The target was an HTH arsR-type domain-containing protein from the Parcubacteria group, possibly a single domain of it.

Target sequence: MLTKKQAEIIKNDVSKGSVQLAVMLNALSDTGRLKIFRLLTKYEDLCVTDLANVLEVSVPAASQGLRIMELSGLVKKERRGQMICYVVARDMPLVRALQRIVTGVHVTAKDSR

Starting antibody Fv, with heavy (H:) and light (L:) chains each numbered sequentially: VH: QVQLVQSGAEVKKPGSSVKVSCKASGYTFSDYRIHWVRQAPGQGLEWMGWILPGLGLTQYNEKFKGRVTITADKSTSTAYMELSSLRSEDTAVYYCARHKGGLDYWGQGTTVTVSS VL: DIQMTQSPSSLSASVGDRVTITCKASQNVNERLAWYQQKPGKAPKSLISSASILQSGVPSRFSGSGSGTDFTLTISSLQPEDFATYFCQQRWSYPYTFGQGTKVEIK

Predicted starting complex, target first:
Amino acid sequence: MLTKKQAEIIKNDVSKGSVQLAVMLNALSDTGRLKIFRLLTKYEDLCVTDLANVLEVSVPAASQGLRIMELSGLVKKERRGQMICYVVARDMPLVRALQRIVTGVHVTAKDSR
Amino acid sequence: QVQLVQSGAEVKKPGSSVKVSCKASGYTFSDYRIHWVRQAPGQGLEWMGWILPGLGLTQYNEKFKGRVTITADKSTSTAYMELSSLRSEDTAVYYCARHKGGLDYWGQGTTVTVSS
Amino acid sequence: DIQMTQSPSSLSASVGDRVTITCKASQNVNERLAWYQQKPGKAPKSLISSASILQSGVPSRFSGSGSGTDFTLTISSLQPEDFATYFCQQRWSYPYTFGQGTKVEIK
């Protein structure tokens, strides 16, 4: 059985970054948003209209997904004149870790998963 | 080893079209943009556009509006640039270049001469 | 269109000299600025991306700095193989544009 002191030490350790990570994971829990994040990780410098075109969704739908990811800290908005583009927030170690996960996972045609 | 090999030099008459090829090897062709950049004799560099082969996305310099078409054939790992309605001022060396962080590998260039 | 203006247009220098080339954008391009080297009859070679990131295989005597509108390429000790024309390029907004070039010649 843990002592009160041991439990407090473990509680503090588990709490570090858990809220931010949970918010980021929740932002990626949607197939469309996960695809957006994978595209922005793999292909540099895509804008909202590019993403909408590739994913075959409306511009408002792509924008909504990107806003959710921006609020989570996964991506940053860049306004370039009349274009709105997004970049991955690579300055954050958690974001770089998530990039490695989404680029390192492949499902082959034979796996049907 | 990344390599971009372009088609040979061409001599064209005004009003005709030219299609330059750029065959890529040594990397996953579909993952990276190919840019097209030209350089007129004694002049600087001029960006024409890019293609992202894996997504079929293109972007063009509006200067060439309606005259340039950039395509890619993933089965042969080859990008193409077609310039129509040629004018004498289109005489230039045409380069393809891969975009990974920057334009890190370039083709050898294709000289297109437009003369009557 | 974003205009990229290089200074100087040409310069003469000796081996061992410190050479500085500037590039000014007509509007903010953040750090989306690249530097290229071109020798006569050859395709350009990438030197610097994202204003300051040295490309693989490029000697450490090359460095880039700047952000926004004002950028600098520095060659700390000029070597014989560095005599060439240097171009900057912005990739912030379409159309992507190059500077007019800076020719570095042997004195």

All structures and binding outcomes here came from computational prediction, and none was measured experimentally.

The first design made H:Q59T in CDR-H2, where H:Gln59 grazed target Asp50. It came out far behind the starting antibody in the prediction. The complex could not be modelled with confidence, so no new contacts could be read. The shorter, branched threonine may have lacked glutamine's reach, though so faint a contact hardly explained the loss.

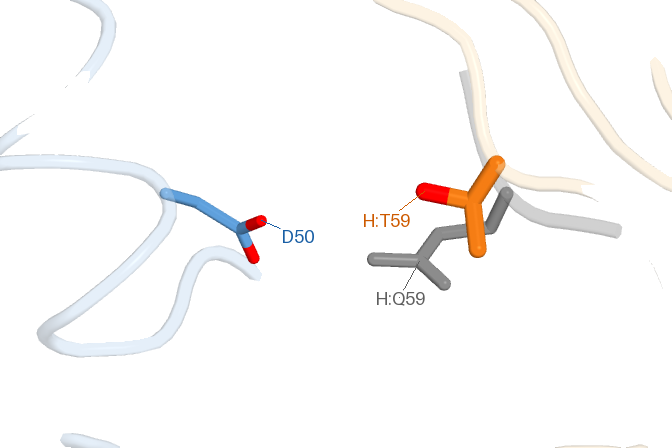
H:Q59T near target Asp50, with the old side chain in gray, the new one in orange and target residues in blue. In every panel, a dashed line is a polar contact in that particular model; the text goes by what most predictions agree on, which may be fewer bonds.

The starting antibody remained the current lead and next received L:N30F in CDR-L1. L:Asn30 lay at the fringe of target Glu78, on a strand. The mutation was predicted to be strongly deleterious, and no reliable binding mode emerged. A bulky, nonpolar ring was plausibly a poor neighbor for a carboxylate.

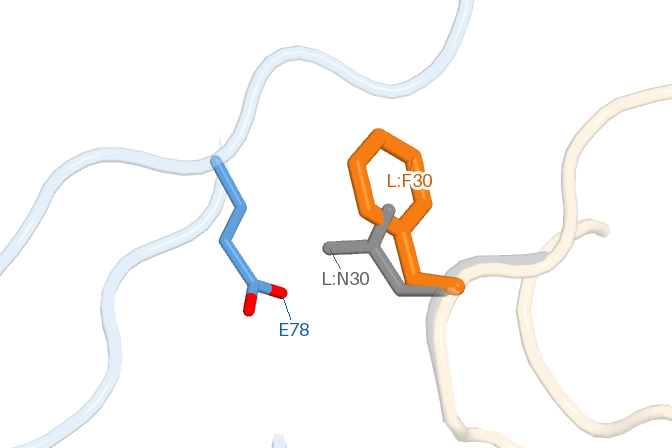
L:N30F near target Glu78, with the variant laid onto the earlier design's pose.

L:Y96R placed a positive charge in CDR-L3, where L:Tyr96 had made marginal contact with Asp45 in a target loop. This design fell far behind in the prediction, its placement on the target uncertain. Although arginine could in principle pair with aspartate, it may have crowded a region that already held H:Arg33 and L:Arg32, or failed to fill the ring's space.

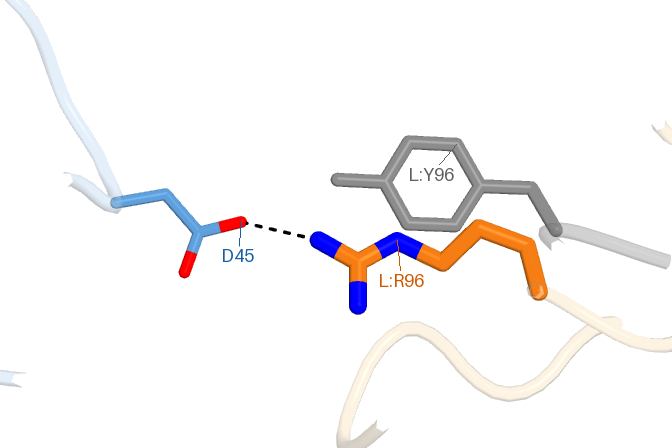
L:Y96R beside target Asp45.

H:L55S changed a CDR-H2 leucine that rested against target Leu39, Tyr43 and Val54. The prediction rated it severely damaging and gave no trustworthy pose. Those three target residues formed a largely hydrophobic patch, which a small polar serine probably could not cover.

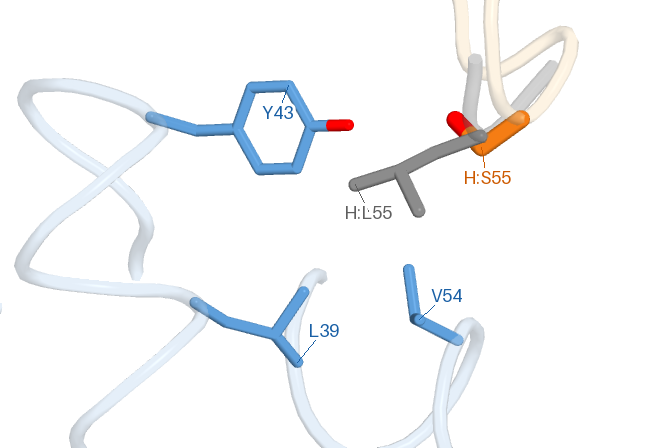
H:L55S with target Leu39, Tyr43 and Val54, the variant laid onto the earlier design's pose.

In CDR-H3, H:G101S added a small side chain to a glycine whose backbone hydrogen-bonded to target Glu44. The design finished well behind the current lead in the prediction, with no dependable docking. Glycine allows close approach and backbone angles that other residues disfavor, and the hydrogen bond may have relied on either.

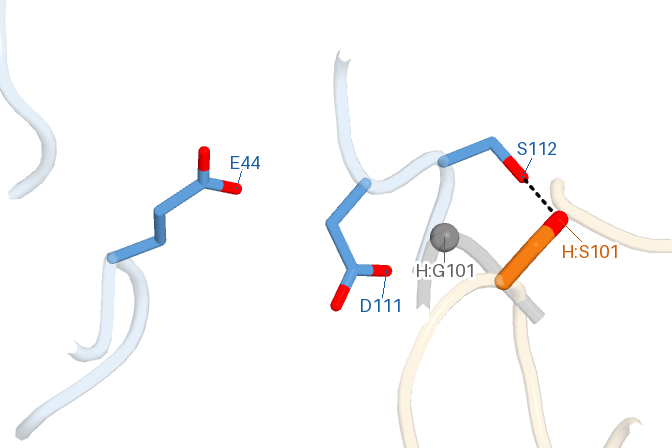
H:G101S with target Glu44, Asp111 and Ser112.

H:L57V shortened a CDR-H2 leucine that lay against Asp50 and Val54 on a target helix. Its predicted effect was highly deleterious, and the modelled arrangement was too uncertain to interpret. Valine remained hydrophobic but branched closer to the backbone, so it may have fallen short of the helix.

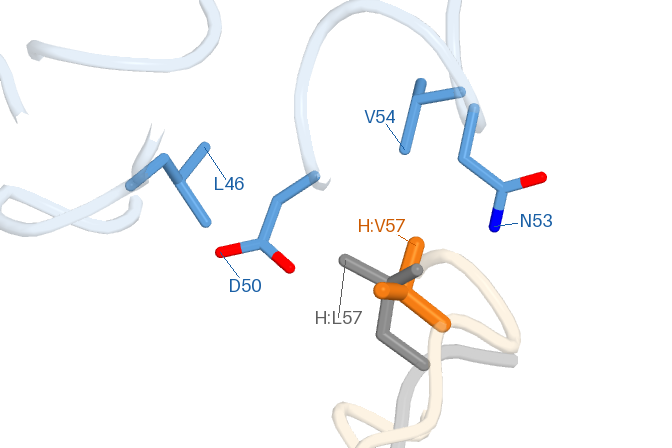
H:L57V with target Leu46, Asp50, Asn53 and Val54.

H:G101I put a large hydrophobic residue at the glycine that bonded through its backbone to target Glu44. This design came out far behind in the prediction and yielded no credible complex. Since serine and isoleucine fared alike despite their different chemistry, the likeliest inference was that the position had little tolerance for a side chain.

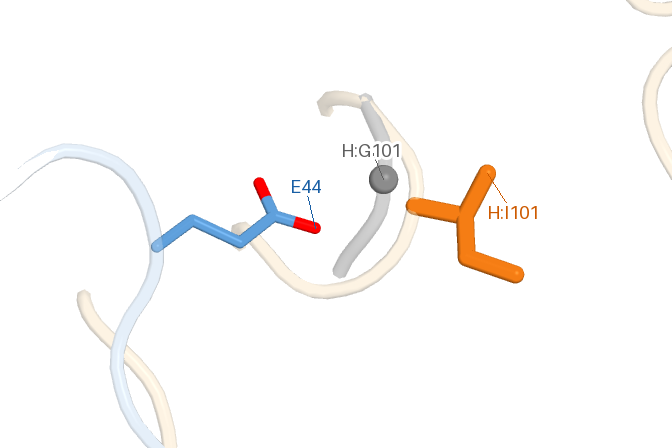
H:G101I near target Glu44, with the variant laid onto the earlier design's pose.

H:S30V swapped a hydroxyl-bearing side chain for a branched nonpolar one in CDR-H1, where H:Ser30 only brushed target Tyr43. It was predicted to be very damaging, and the antibody found no well-defined position. The contacts did not explain this, though a disturbance of neighboring H:Asp31, which formed a salt bridge with target Lys42, was conceivable.

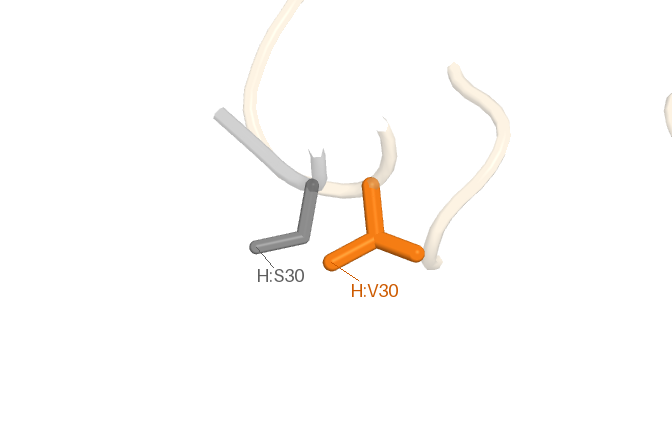
H:S30V, with no target residue close enough to be drawn.

H:R33N, also in CDR-H1, replaced an arginine that hydrogen-bonded to the backbone of target Glu44. The prediction put it far behind the current lead, without a convincing pose. Asparagine was shorter and neutral, so it probably offered neither the reach nor the charge suited to the acidic Glu44–Asp45 loop.

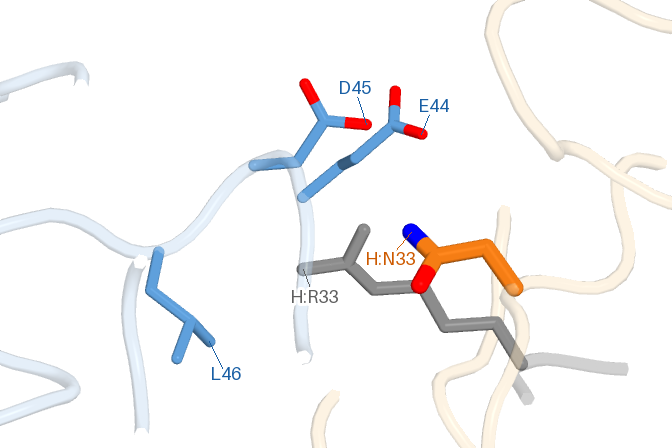
H:R33N with target Glu44, Asp45 and Leu46.

L:R91K exchanged one basic residue for another in CDR-L3, where L:Arg91 skimmed target Asp45 and Arg80. The design came out far ahead in the prediction and became the current lead. L:Lys91 kept only a faint contact with target Arg80, while neighboring L:Trp92 gained contact with target Arg79. The slimmer lysine may have let the loop settle against the target strand, as its own contacts could not account for the gain.

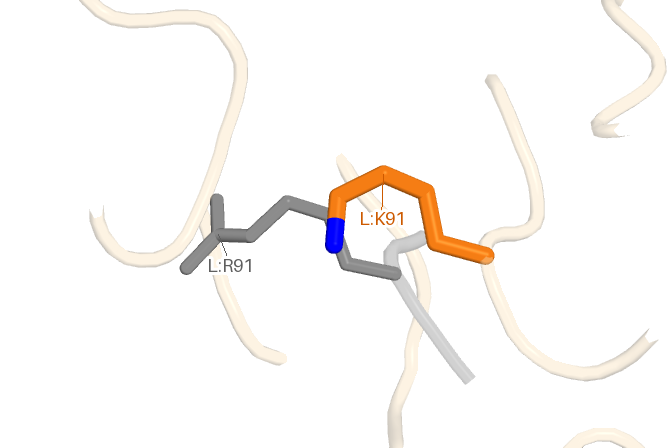
L:R91K, with no target residue close enough to be drawn.

H:R33K was then made on top of L:R91K. In that background, H:Arg33 hydrogen-bonded to the backbones of target Glu44 and Asp45 and leaned against Asp45. The mutation was predicted to be beneficial and was carried forward. H:Lys33 gave up the bond to Glu44 but kept the one to the Asp45 backbone and added a salt bridge with its side chain. H:His99 also came into contact with target Asp45. Together with the asparagine result, this suggested a need for a long, positive residue, with lysine's compact tip fitting the carboxylate better.

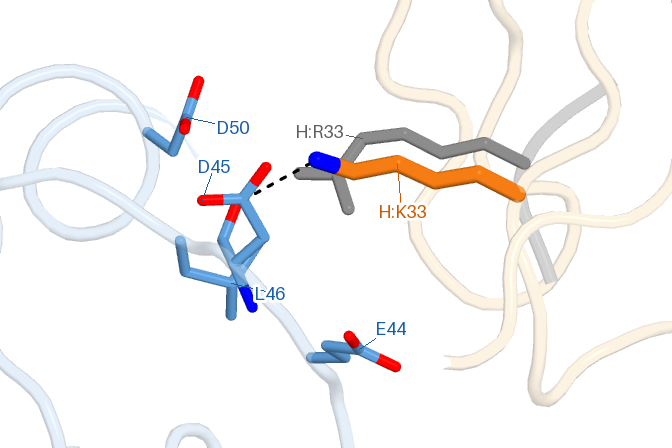
H:R33K with target Glu44, Asp45, Leu46 and Asp50.

L:Y94F removed the hydroxyl from a CDR-L3 tyrosine that sat against target Met83. In the prediction, it trailed the current lead by a wide margin. L:Phe94 still touched Met83, but H:His99 lost its contact with target Asp45. The hydroxyl may have helped position the neighboring loops, although the contacts showed no direct role for it.

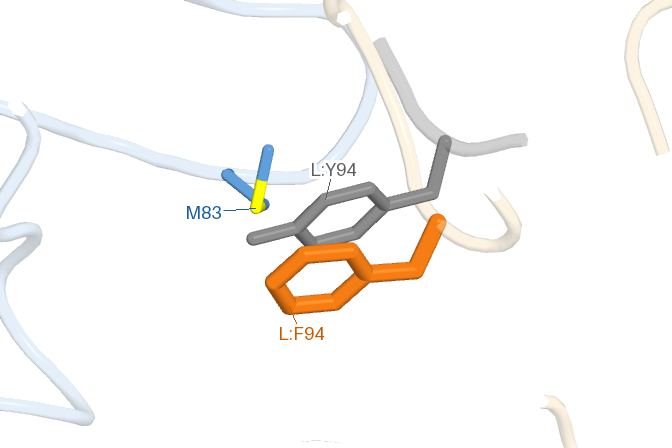
L:Y94F beside target Met83.

H:H99Q, in CDR-H3, was made in the same double mutant, where H:His99 rested against target Asp45 without a hydrogen bond. The change was predicted to be advantageous, and this design became the current lead. H:Gln99 hydrogen-bonded to both target Glu44 and Asp45. Its flexible amide could probably orient toward the acidic loop in a way the rigid imidazole ring could not.

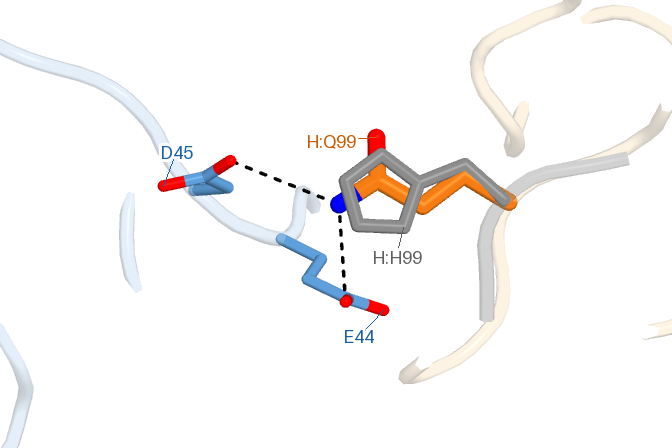
H:H99Q with target Glu44 and Asp45.

H:L55K introduced a long, charged side chain in place of the leucine covering target Leu39, Tyr43 and Val54. The design landed far behind the triple mutant in the prediction. H:Lys55 still touched Tyr43 and Val54 but lost Leu39. Its methylene chain seemed only a partial substitute, and its charge gained no salt bridge. As with serine, the patch appeared to prefer leucine's branched, nonpolar shape.

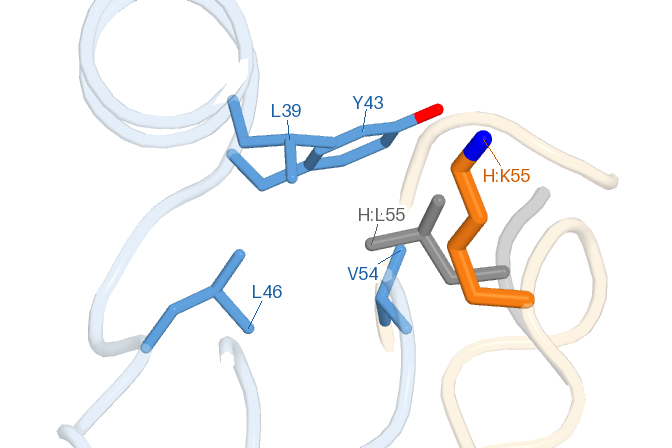
H:L55K with target Leu39, Tyr43, Leu46 and Val54.

H:L52D put an acid in CDR-H2, where H:Leu52 lay against target Tyr43. It was predicted to be strongly deleterious. The antibody adopted a different pose, in which H:Asp52 formed a salt bridge with target Arg90. Losing the nonpolar contact and adding negative charge near an acidic loop likely disfavored the original arrangement, and the new ion pair did not compensate.

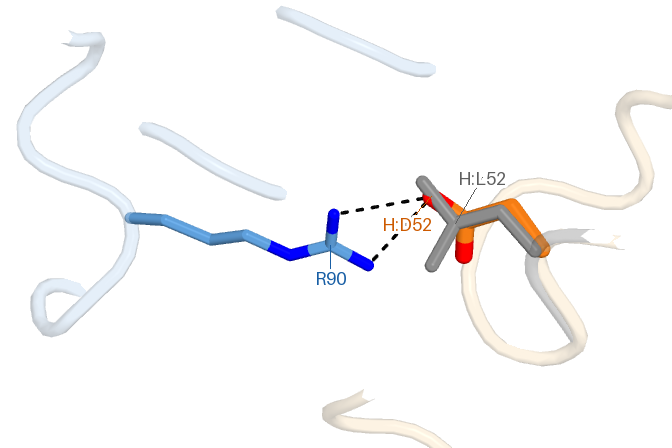
H:L52D with target Arg90, the old binder laid onto the new pose.

H:Q99N trimmed one methylene from the glutamine that hydrogen-bonded to target Glu44 and Asp45. This design came out behind the current lead in the prediction. H:Asn99 kept the bond to Glu44 and lost the one to Asp45. The amide chemistry was unchanged, so glutamine's extra length was probably what allowed it to reach both.

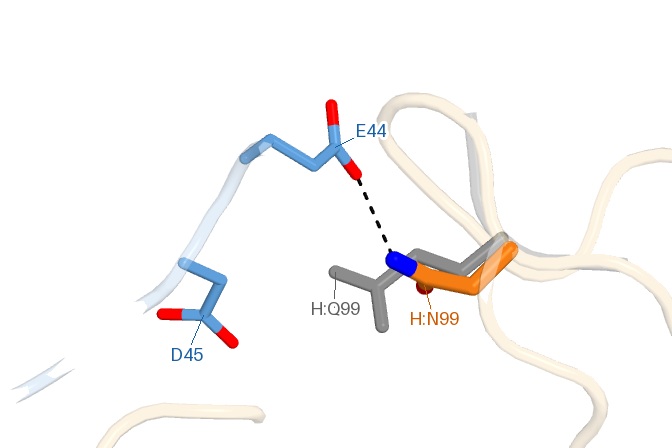
H:Q99N with target Glu44 and Asp45.

The best design overall carried L:R91K, H:R33K and H:H99Q. It came out far ahead of the starting antibody in the prediction, with a confidently modelled interface.

Final sequence: VH: QVQLVQSGAEVKKPGSSVKVSCKASGYTFSDYKIHWVRQAPGQGLEWMGWILPGLGLTQYNEKFKGRVTITADKSTSTAYMELSSLRSEDTAVYYCARQKGGLDYWGQGTTVTVSS VL: DIQMTQSPSSLSASVGDRVTITCKASQNVNERLAWYQQKPGKAPKSLISSASILQSGVPSRFSGSGSGTDFTLTISSLQPEDFATYFCQQKWSYPYTFGQGTKVEIK

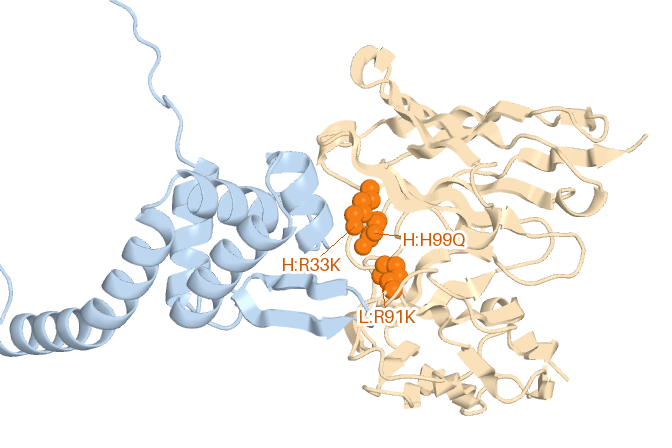
The whole final complex, with the target in pale blue, the binder in pale orange and the side chains that differ from the start as orange spheres.

Overall, the predictions favored well-placed hydrogen-bond donors and positive charge around the target's Glu44–Asp45 loop. H:Lys33 paired with Asp45, H:Gln99 reached both residues, and the backbone of H:Gly101 bonded to Glu44. L:Tyr96 also hydrogen-bonded to Asp45 in the final model, while L:Arg32 formed salt bridges with Asp45 and Glu78 despite lying close to the like charge of target Arg80.

Beside that loop, the predictions favored leucines at H:52, H:55 and H:57 to cover target Leu39, Tyr43, Asp50, Asn53 and Val54, with H:Asp31 paired to target Lys42. Along the target's strands, L:Trp92 lay against Glu78 and Arg80, and L:Tyr94 against Met83. Lysine was preferred to arginine at L:91, apparently for an indirect reason.

The changes to avoid, as predicted, were side chains at H:101, shorter or polar replacements for the CDR-H2 leucines, asparagine at H:33 or H:99, loss of the L:Tyr94 hydroxyl and arginine at L:96. Even the peripheral H:Ser30, H:Gln59 and L:Asn30 were preferred to the one alternative tried at each. The predicted gains all came from modest swaps that preserved polar character while adjusting shape and reach.